The target is a DUF4440 domain-containing protein from Actinomycetes, and the sequence used here may be just one domain of it. Its binding site combines helix, strand and loop, and the binder is a 67-residue minibinder.

Target sequence: MAATPSLDTGDTAALRAVPQHIVEAWAEHDADRFAEVFTENATLILPGDVFLTSREEIRAFMREAYSGAFKGTRVTGEPVSVRLLGPGVAALVTRGGVLAPGDTEPAPARAIRATWVLVKEGADWRIASYQNTPIAAA

Starting binder: SDDDSDDDSEFRAYMREAVADYTFSQLMKAYMYAKKRAADNGDDEEAKKMIKVLEEIQKEEAEYMFI

Predicted complex (target, then binder):
Amino acid sequence: MAATPSLDTGDTAALRAVPQHIVEAWAEHDADRFAEVFTENATLILPGDVFLTSREEIRAFMREAYSGAFKGTRVTGEPVSVRLLGPGVAALVTRGGVLAPGDTEPAPARAIRATWVLVKEGADWRIASYQNTPIAAA
Amino acid sequence: SDDDSDDDSEFRAYMREAVADYTFSQLMKAYMYAKKRAADNGDDEEAKKMIKVLEEIQKEEAEYMFI
């Protein structure tokens, strides 16, 4: 059995770009575009007991959130590391958070660290599982 | 309409106390339910008040949720 393949330059760039796809969808408050970054049976876990288990649940949640709770917000997610876990599977870690209107970086109290499990579907890397946690104490 | 009267302030305080222990997931479910009630019943004034207050609470909580 051959060792797990190393990331090449093309895969590294594509993997590190996935958070930007989310940032762009969020800036437009486009729940459809947001959900399409995820796999069909993806899980999304957010603080406050948000646990979604499909692209369609994610789409519905974000549609409501963009009309209410997330309206007018932007997000950031800067890649910290990326590792292959196996063929077509990667773990990406980001540091980011929700931006207040007019801010370019999240306040320290709102900063989060997130793990993204990414899988390659055809030419695209999609999110199979996402979870984050606050960096600062509650 | 969008009038911020004393009655609305008392309702806001009541709602905040009533949902003080809610997780964000529970807040979102309550919000979605209130929106459905308002959509199904155009003169459901309680649902309209709930939507307004729950949006405020969720926006405050969303500052601590992230991607």

Every statement about binding here rests on computed structures and scores, not on measurement. Each trial makes replacements in the template, meaning the best design so far, and is judged against it.

## Trial 1: Positions 55, 58 and 65

What do E55→N, Q58→R and M65→Q do together? In the binder's third helix, E55 rests on the target's G68 and Q58 on its A69. M65, in the binder's tail, lies against the target's L46 and F70.

Result: The variant is far inferior by the score and has no reliable pose. A polar glutamine may suit the greasy L46 and F70 poorly, but any of the three replacements could be responsible.

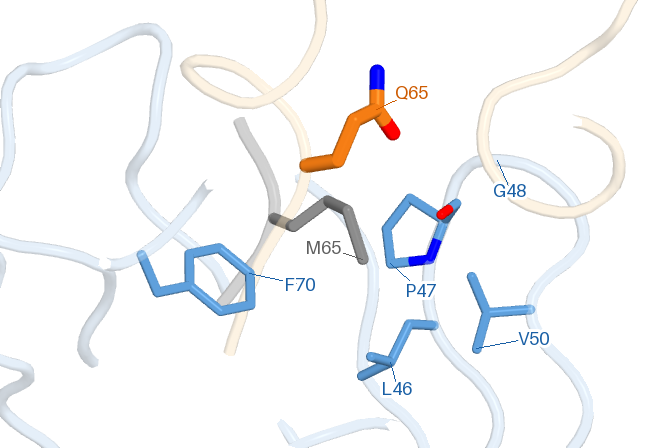
M65→Q near the target's L46, P47 and F70, with the old side chain in gray, the new one in orange and target residues in blue. In every panel, a dashed line is a polar contact in that particular model; the text counts only contacts that most of the models share.

## Trial 2: Positions 24 and 58

How does the binder take F24→L with Q58→N? F24, in its second helix, makes a backbone hydrogen bond with the target's G48 and packs against G48, V50, F61 and A69. Q58 also touches the target's A69.

Result: Computed binding goes down, and the binder cannot be placed with confidence. Both side chains shrink, which may leave gaps around the target's A69.

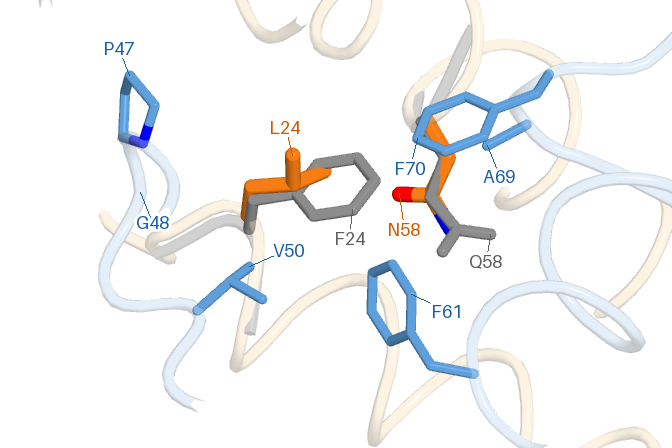
F24→L and Q58→N, with the target's G48, V50, F61 and A69.

## Trial 3: Positions 25, 31 and 66

What follows from S25→L, Y31→S and F66→L? The binder's S25 bonds backbone to backbone with the target's G48 and touches D49. Y31 grazes the target's E64, S67 and G68, while F66 leans on its V98.

Result: Predicted binding is about the same, and the template stays. L25 meets the target's F61 instead of G48 and D49, L66 shifts to its I112, and S31 just brushes its E64. The binder's E55 also nears that like-charged E64, so gains and losses may cancel.

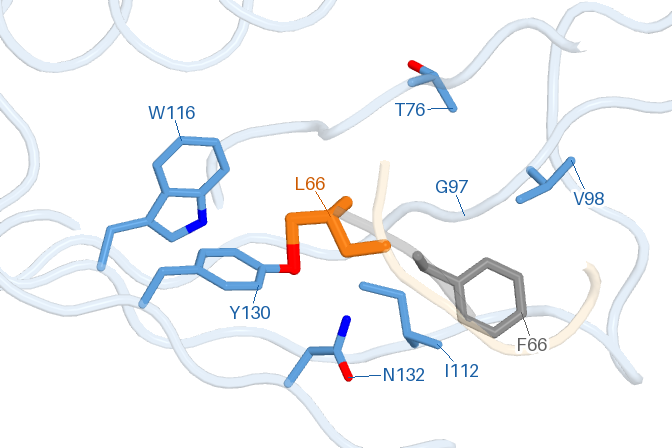
F66→L among the target's V98, I112 and N132.

## Trial 4: Positions 24, 25 and 55

What happens with F24→L, S25→T and E55→K? The binder's F24 and S25 both hydrogen-bond to the backbone of the target's G48, and E55 lies on its G68.

Result: This combination is predicted to destabilize the complex greatly, and no dependable pose emerges. F24→L appears in both this trial and trial 2, which casts suspicion on losing the aromatic ring, though it is never tested alone.

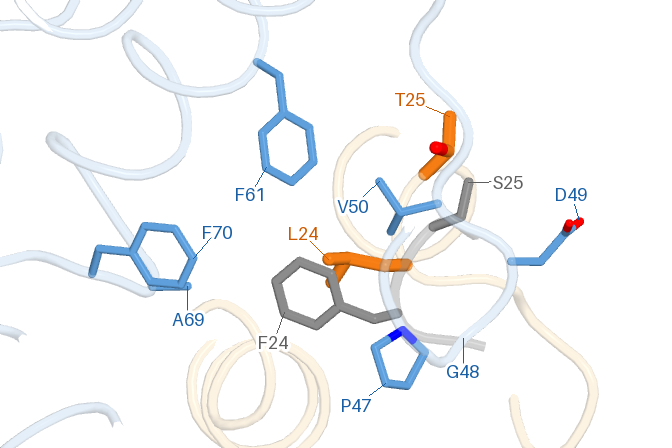
F24→L and S25→T beside the target's G48, D49, V50 and F61.

## Trial 5: Position 66

What does F66→G do by itself? It removes the binder ring that packs against the target's V98.

Result: The variant is predicted to bind better and becomes the template. G66 makes a backbone hydrogen bond to the target's N132. With no side chain and more backbone freedom, glycine probably lets the tail settle more comfortably against the target's strands.

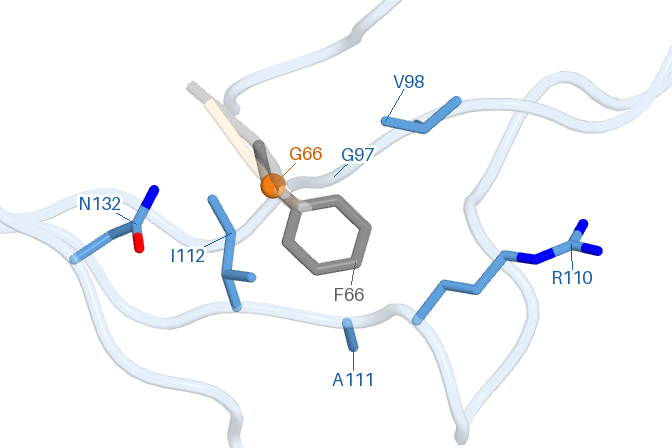
F66→G with the target's V98, I112 and N132.

## Trial 6: Positions 55 and 65

How do E55→D and M65→T fare? The binder's E55 sits on the target's G68, and M65 now spans its L46, P47 and F70.

Result: The pair is inferior by the score. D55 hardly reaches the target's G68, and T65 keeps only L46. The binder's F24 also trades the target's F61 for F70. Both new side chains seem too short to preserve the old packing.

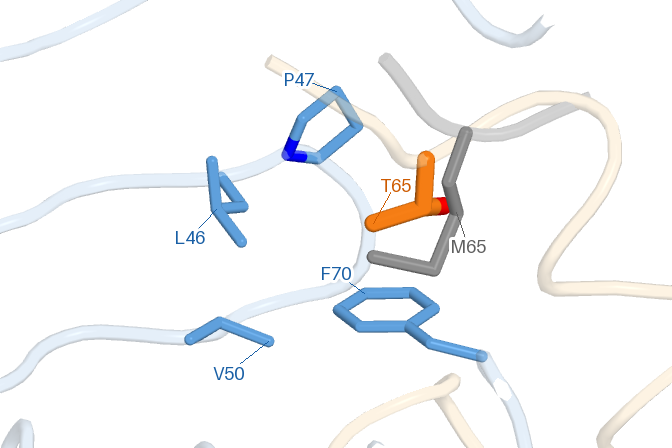
M65→T beside the target's L46, P47 and F70.

## Trial 7: Position 23

What is the effect of T23→N? T23 lies in the loop just before the binder's second helix and packs on the target's G48 and D49.

Result: Computed binding goes down sharply, and the pose becomes uncertain. Threonine's branched shape may fit this target loop or steady the start of the binder's helix, but there are no trustworthy new contacts to settle the matter.

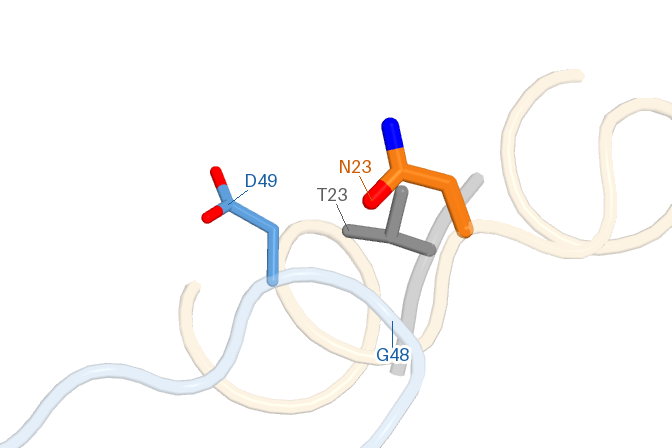
T23→N next to the target's G48 and D49.

## Trial 8: Position 66 again

What comes of G66→L? The binder's G66 holds the target's N132 through a backbone hydrogen bond.

Result: Leucine is predicted to bind worse. The bond to N132 survives, and the binder's S25 even gains contact with the target's V50, so the contacts do not explain the drop. Glycine's advantage may lie in its small size or flexibility rather than in that bond alone.

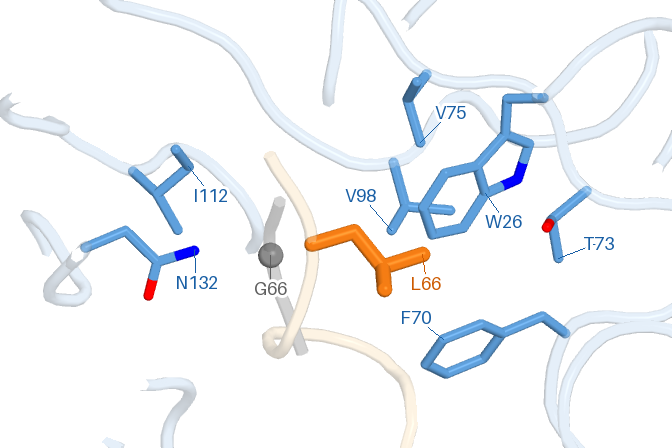
G66→L among the target's F70, V98, I112 and N132.

## Trial 9: Position 32

How does M32→D play out? M32, on the binder's second helix, packs against the target's E64.

Result: The replacement is predicted to destabilize the complex. D32 puts a negative charge close to the target's negative E64, so repulsion likely takes the place of useful packing.

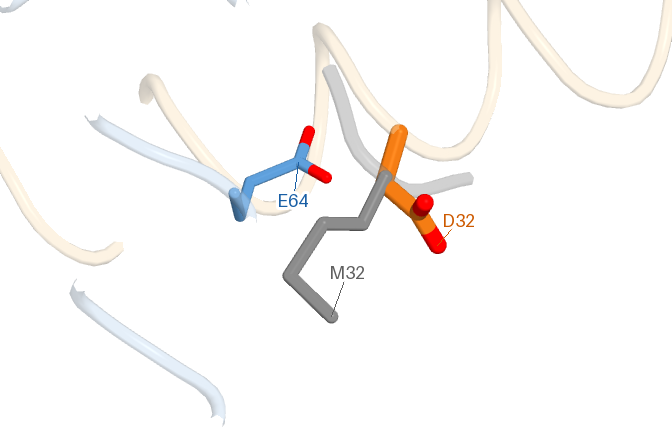
M32→D facing the target's E64.

## Trial 10: Positions 63, 65 and 67

What do E63→Y, M65→F and I67→D bring? The binder's E63 forms a salt bridge with the target's R110, and M65 covers its L46, P47 and F70. I67 currently touches the target's F34 and Y130.

Result: By the score, this variant is far inferior. Y63 packs on the target's V98, A100 and R110 without the salt bridge. F65 keeps the target's P47 and F70 and bonds through its backbone to N132, a link G66 loses. D67 hydrogen-bonds to the target's T94 and Y130 and lies against I112 and W116. Burying a charge in such nonpolar surroundings is a plausible cost, though it is not isolated.

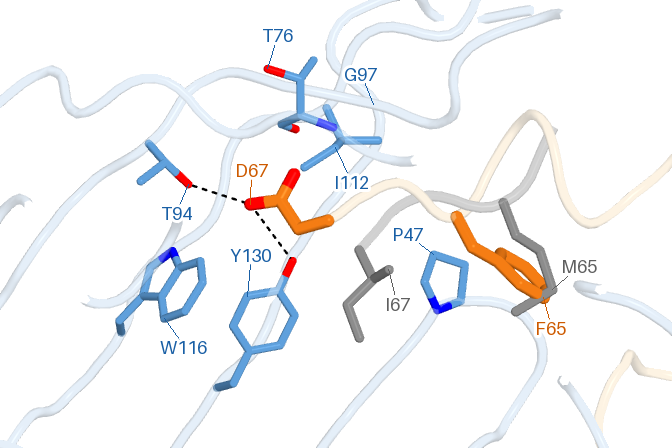
I67→D and M65→F with the target's P47, T94, I112, W116 and Y130.

## Trial 11: Positions 23 and 66

What happens when T23→N joins G66→M? The binder's T23 touches the target's G48 and D49, and G66 bonds to its N132.

Result: The design is predicted to bind far worse, with no convincing pose. T23→N alone already gives a large drop, so little can be concluded about methionine.

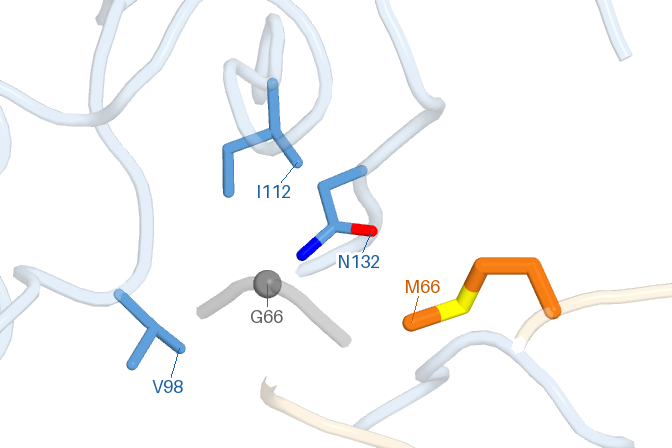
G66→M near the target's V98, I112 and N132, with the variant laid onto the earlier design's pose.

## Trial 12: Positions 24 and 31

Where do F24→W and Y31→L lead? The binder's F24 nestles among the target's G48, V50, F61 and A69, while Y31 only skims its E64, S67 and G68.

Result: Computed binding is essentially unchanged, and the template is kept. W24 retains the old contacts and adds the target's F70, while L31 has no lasting contact. The binder's T23 gains a hydrogen bond to the target's G48 and S25 reaches its V50, but Q58 leaves its A69. There seems to be room for a larger ring, with no net benefit in this pairing.

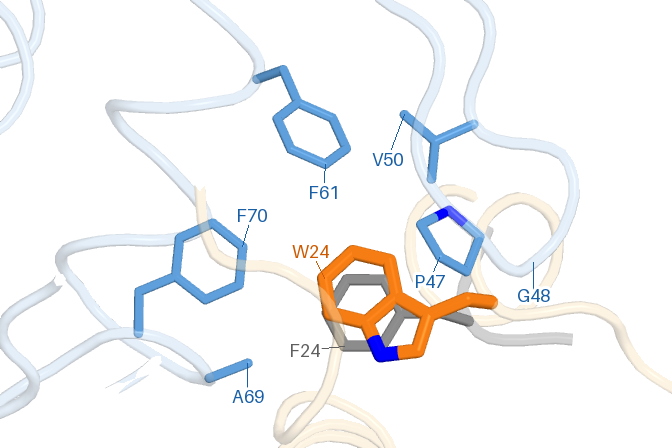
F24→W among the target's G48, V50, F61, A69 and F70.

## Trial 13: Positions 63 and 64

What results from E63→L with Y64→D? The binder's E63 is salt-bridged to the target's R110, which Y64 now scarcely contacts.

Result: The pair is predicted to stabilize the complex and is carried forward. D64 takes over the salt bridge, L63 packs on the target's A100 and R110, and the binder's M65 gains a backbone hydrogen bond to the target's N132. The gain plausibly comes from keeping the charge pair while adding nonpolar contact, but neither replacement is tested separately.

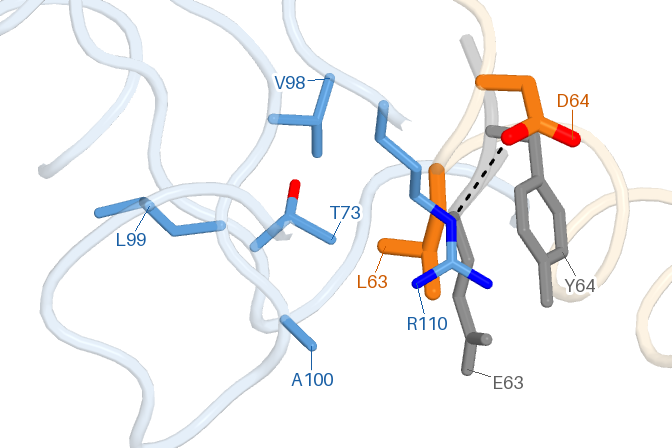
E63→L and Y64→D with the target's V98, A100 and R110.

## Trial 14: Positions 25, 58 and 65

How does the template respond to S25→G, Q58→L and M65→H? The binder's S25 contacts the target's G48 and D49, and Q58 its A69. M65 packs on the target's L46 and F70 and bonds to N132.

Result: The variant is far superior by the score and becomes the template. G25 keeps the backbone bond to the target's G48, L58 packs on its A69, and H65 rests on its P47 and hydrogen-bonds to that residue's backbone. The binder's T23 stops packing on the target's G48 but bonds to D49, F24 moves from the target's F61 to F70, and Y31 settles on its E64. A snugger fit around the target's P47–D49 loop may be the reason, though this trial cannot divide the credit.

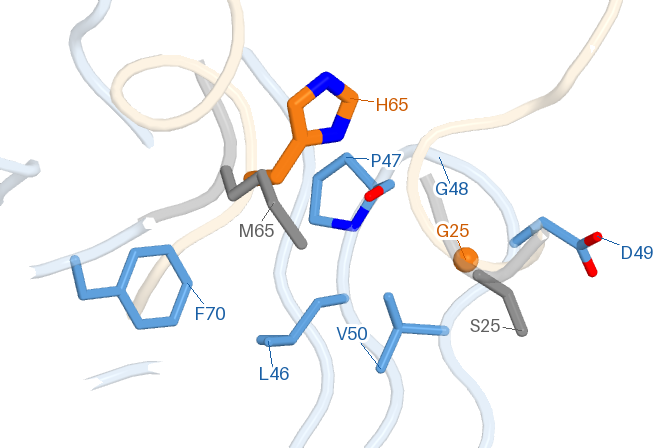
M65→H and S25→G along the target's L46, P47, G48 and D49.

## Trial 15: Position 25

What does the reversal G25→S do? The binder's G25 meets the target only through its backbone bond with G48.

Result: Computed binding goes down. S25 keeps that bond, adds one to the backbone of the target's D49, and packs on D49 and V50. However, the binder's T23 loses its bond to the target's D49, F24 leaves its A69, and M32 leaves its A60. Even a small side chain seems to displace its neighbors, which supports a share for glycine in the previous gain.

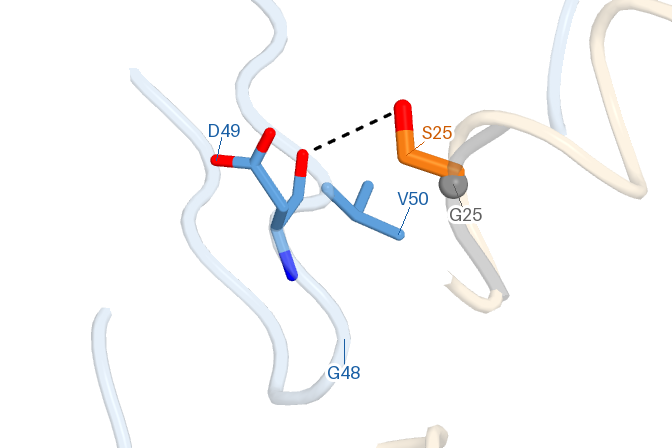
G25→S beside the target's G48, D49 and V50.

## Trial 16: Position 33

What about Y33→A? Y33 sits on the binder's second helix and has no consistent contact with the target.

Result: The variant is about level by the score, so the template stands. A33 makes no regular contact either, as expected for a position outside the interface.

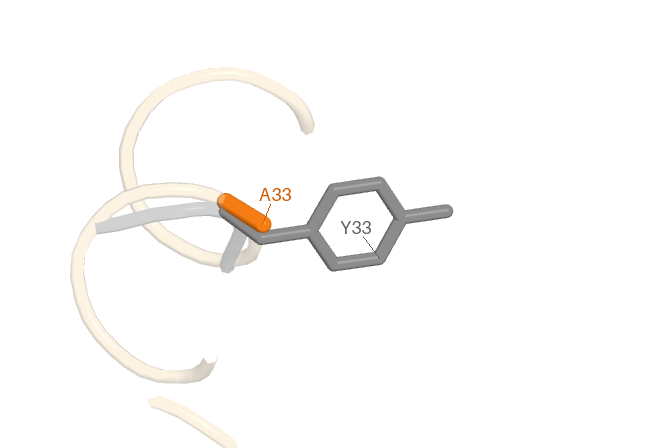
Y33→A, with no target residue close enough to be drawn.

## What this target wants

The best design comes from trial 14 and carries S25→G, Q58→L, E63→L, Y64→D, M65→H and F66→G. It is predicted to bind far better than the starting binder, with a confidently modelled interface.

Final binder: SDDDSDDDSEFRAYMREAVADYTFGQLMKAYMYAKKRAADNGDDEEAKKMIKVLEEILKEEALDHGI

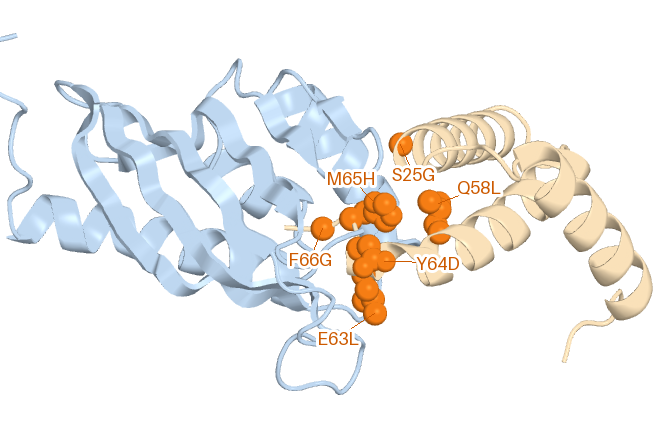
The whole final complex, with the target in pale blue, the binder in pale orange and the side chains that differ from the start as orange spheres.

Against the target's G48–D49 loop, the predictions favor threonine at binder position 23, an aromatic ring at 24 and glycine at 25, with the last two bonding backbone to backbone. Along the target's helix, they favor uncharged packing from the binder's M28 and M32, with K35 pairing with the target's E64.

Further along the binder, the favored design has leucine at 58 on the target's A69, leucine at 63 beside an aspartate at 64 that pairs with the target's R110, and histidine at 65 on its P47. These arrive in groups, so their separate worth is uncertain. Glycine at 66 has direct support, and the binder's I67 ends among the target's I22, W26, F34, L44, W116 and Y130, a setting that should suit a nonpolar side chain.

The predictions argue against asparagine at binder position 23, serine at 25, aspartate at 32 and bulk at 66. More tentatively, they discourage leucine at 24, a short side chain at 65 and a charge at 67.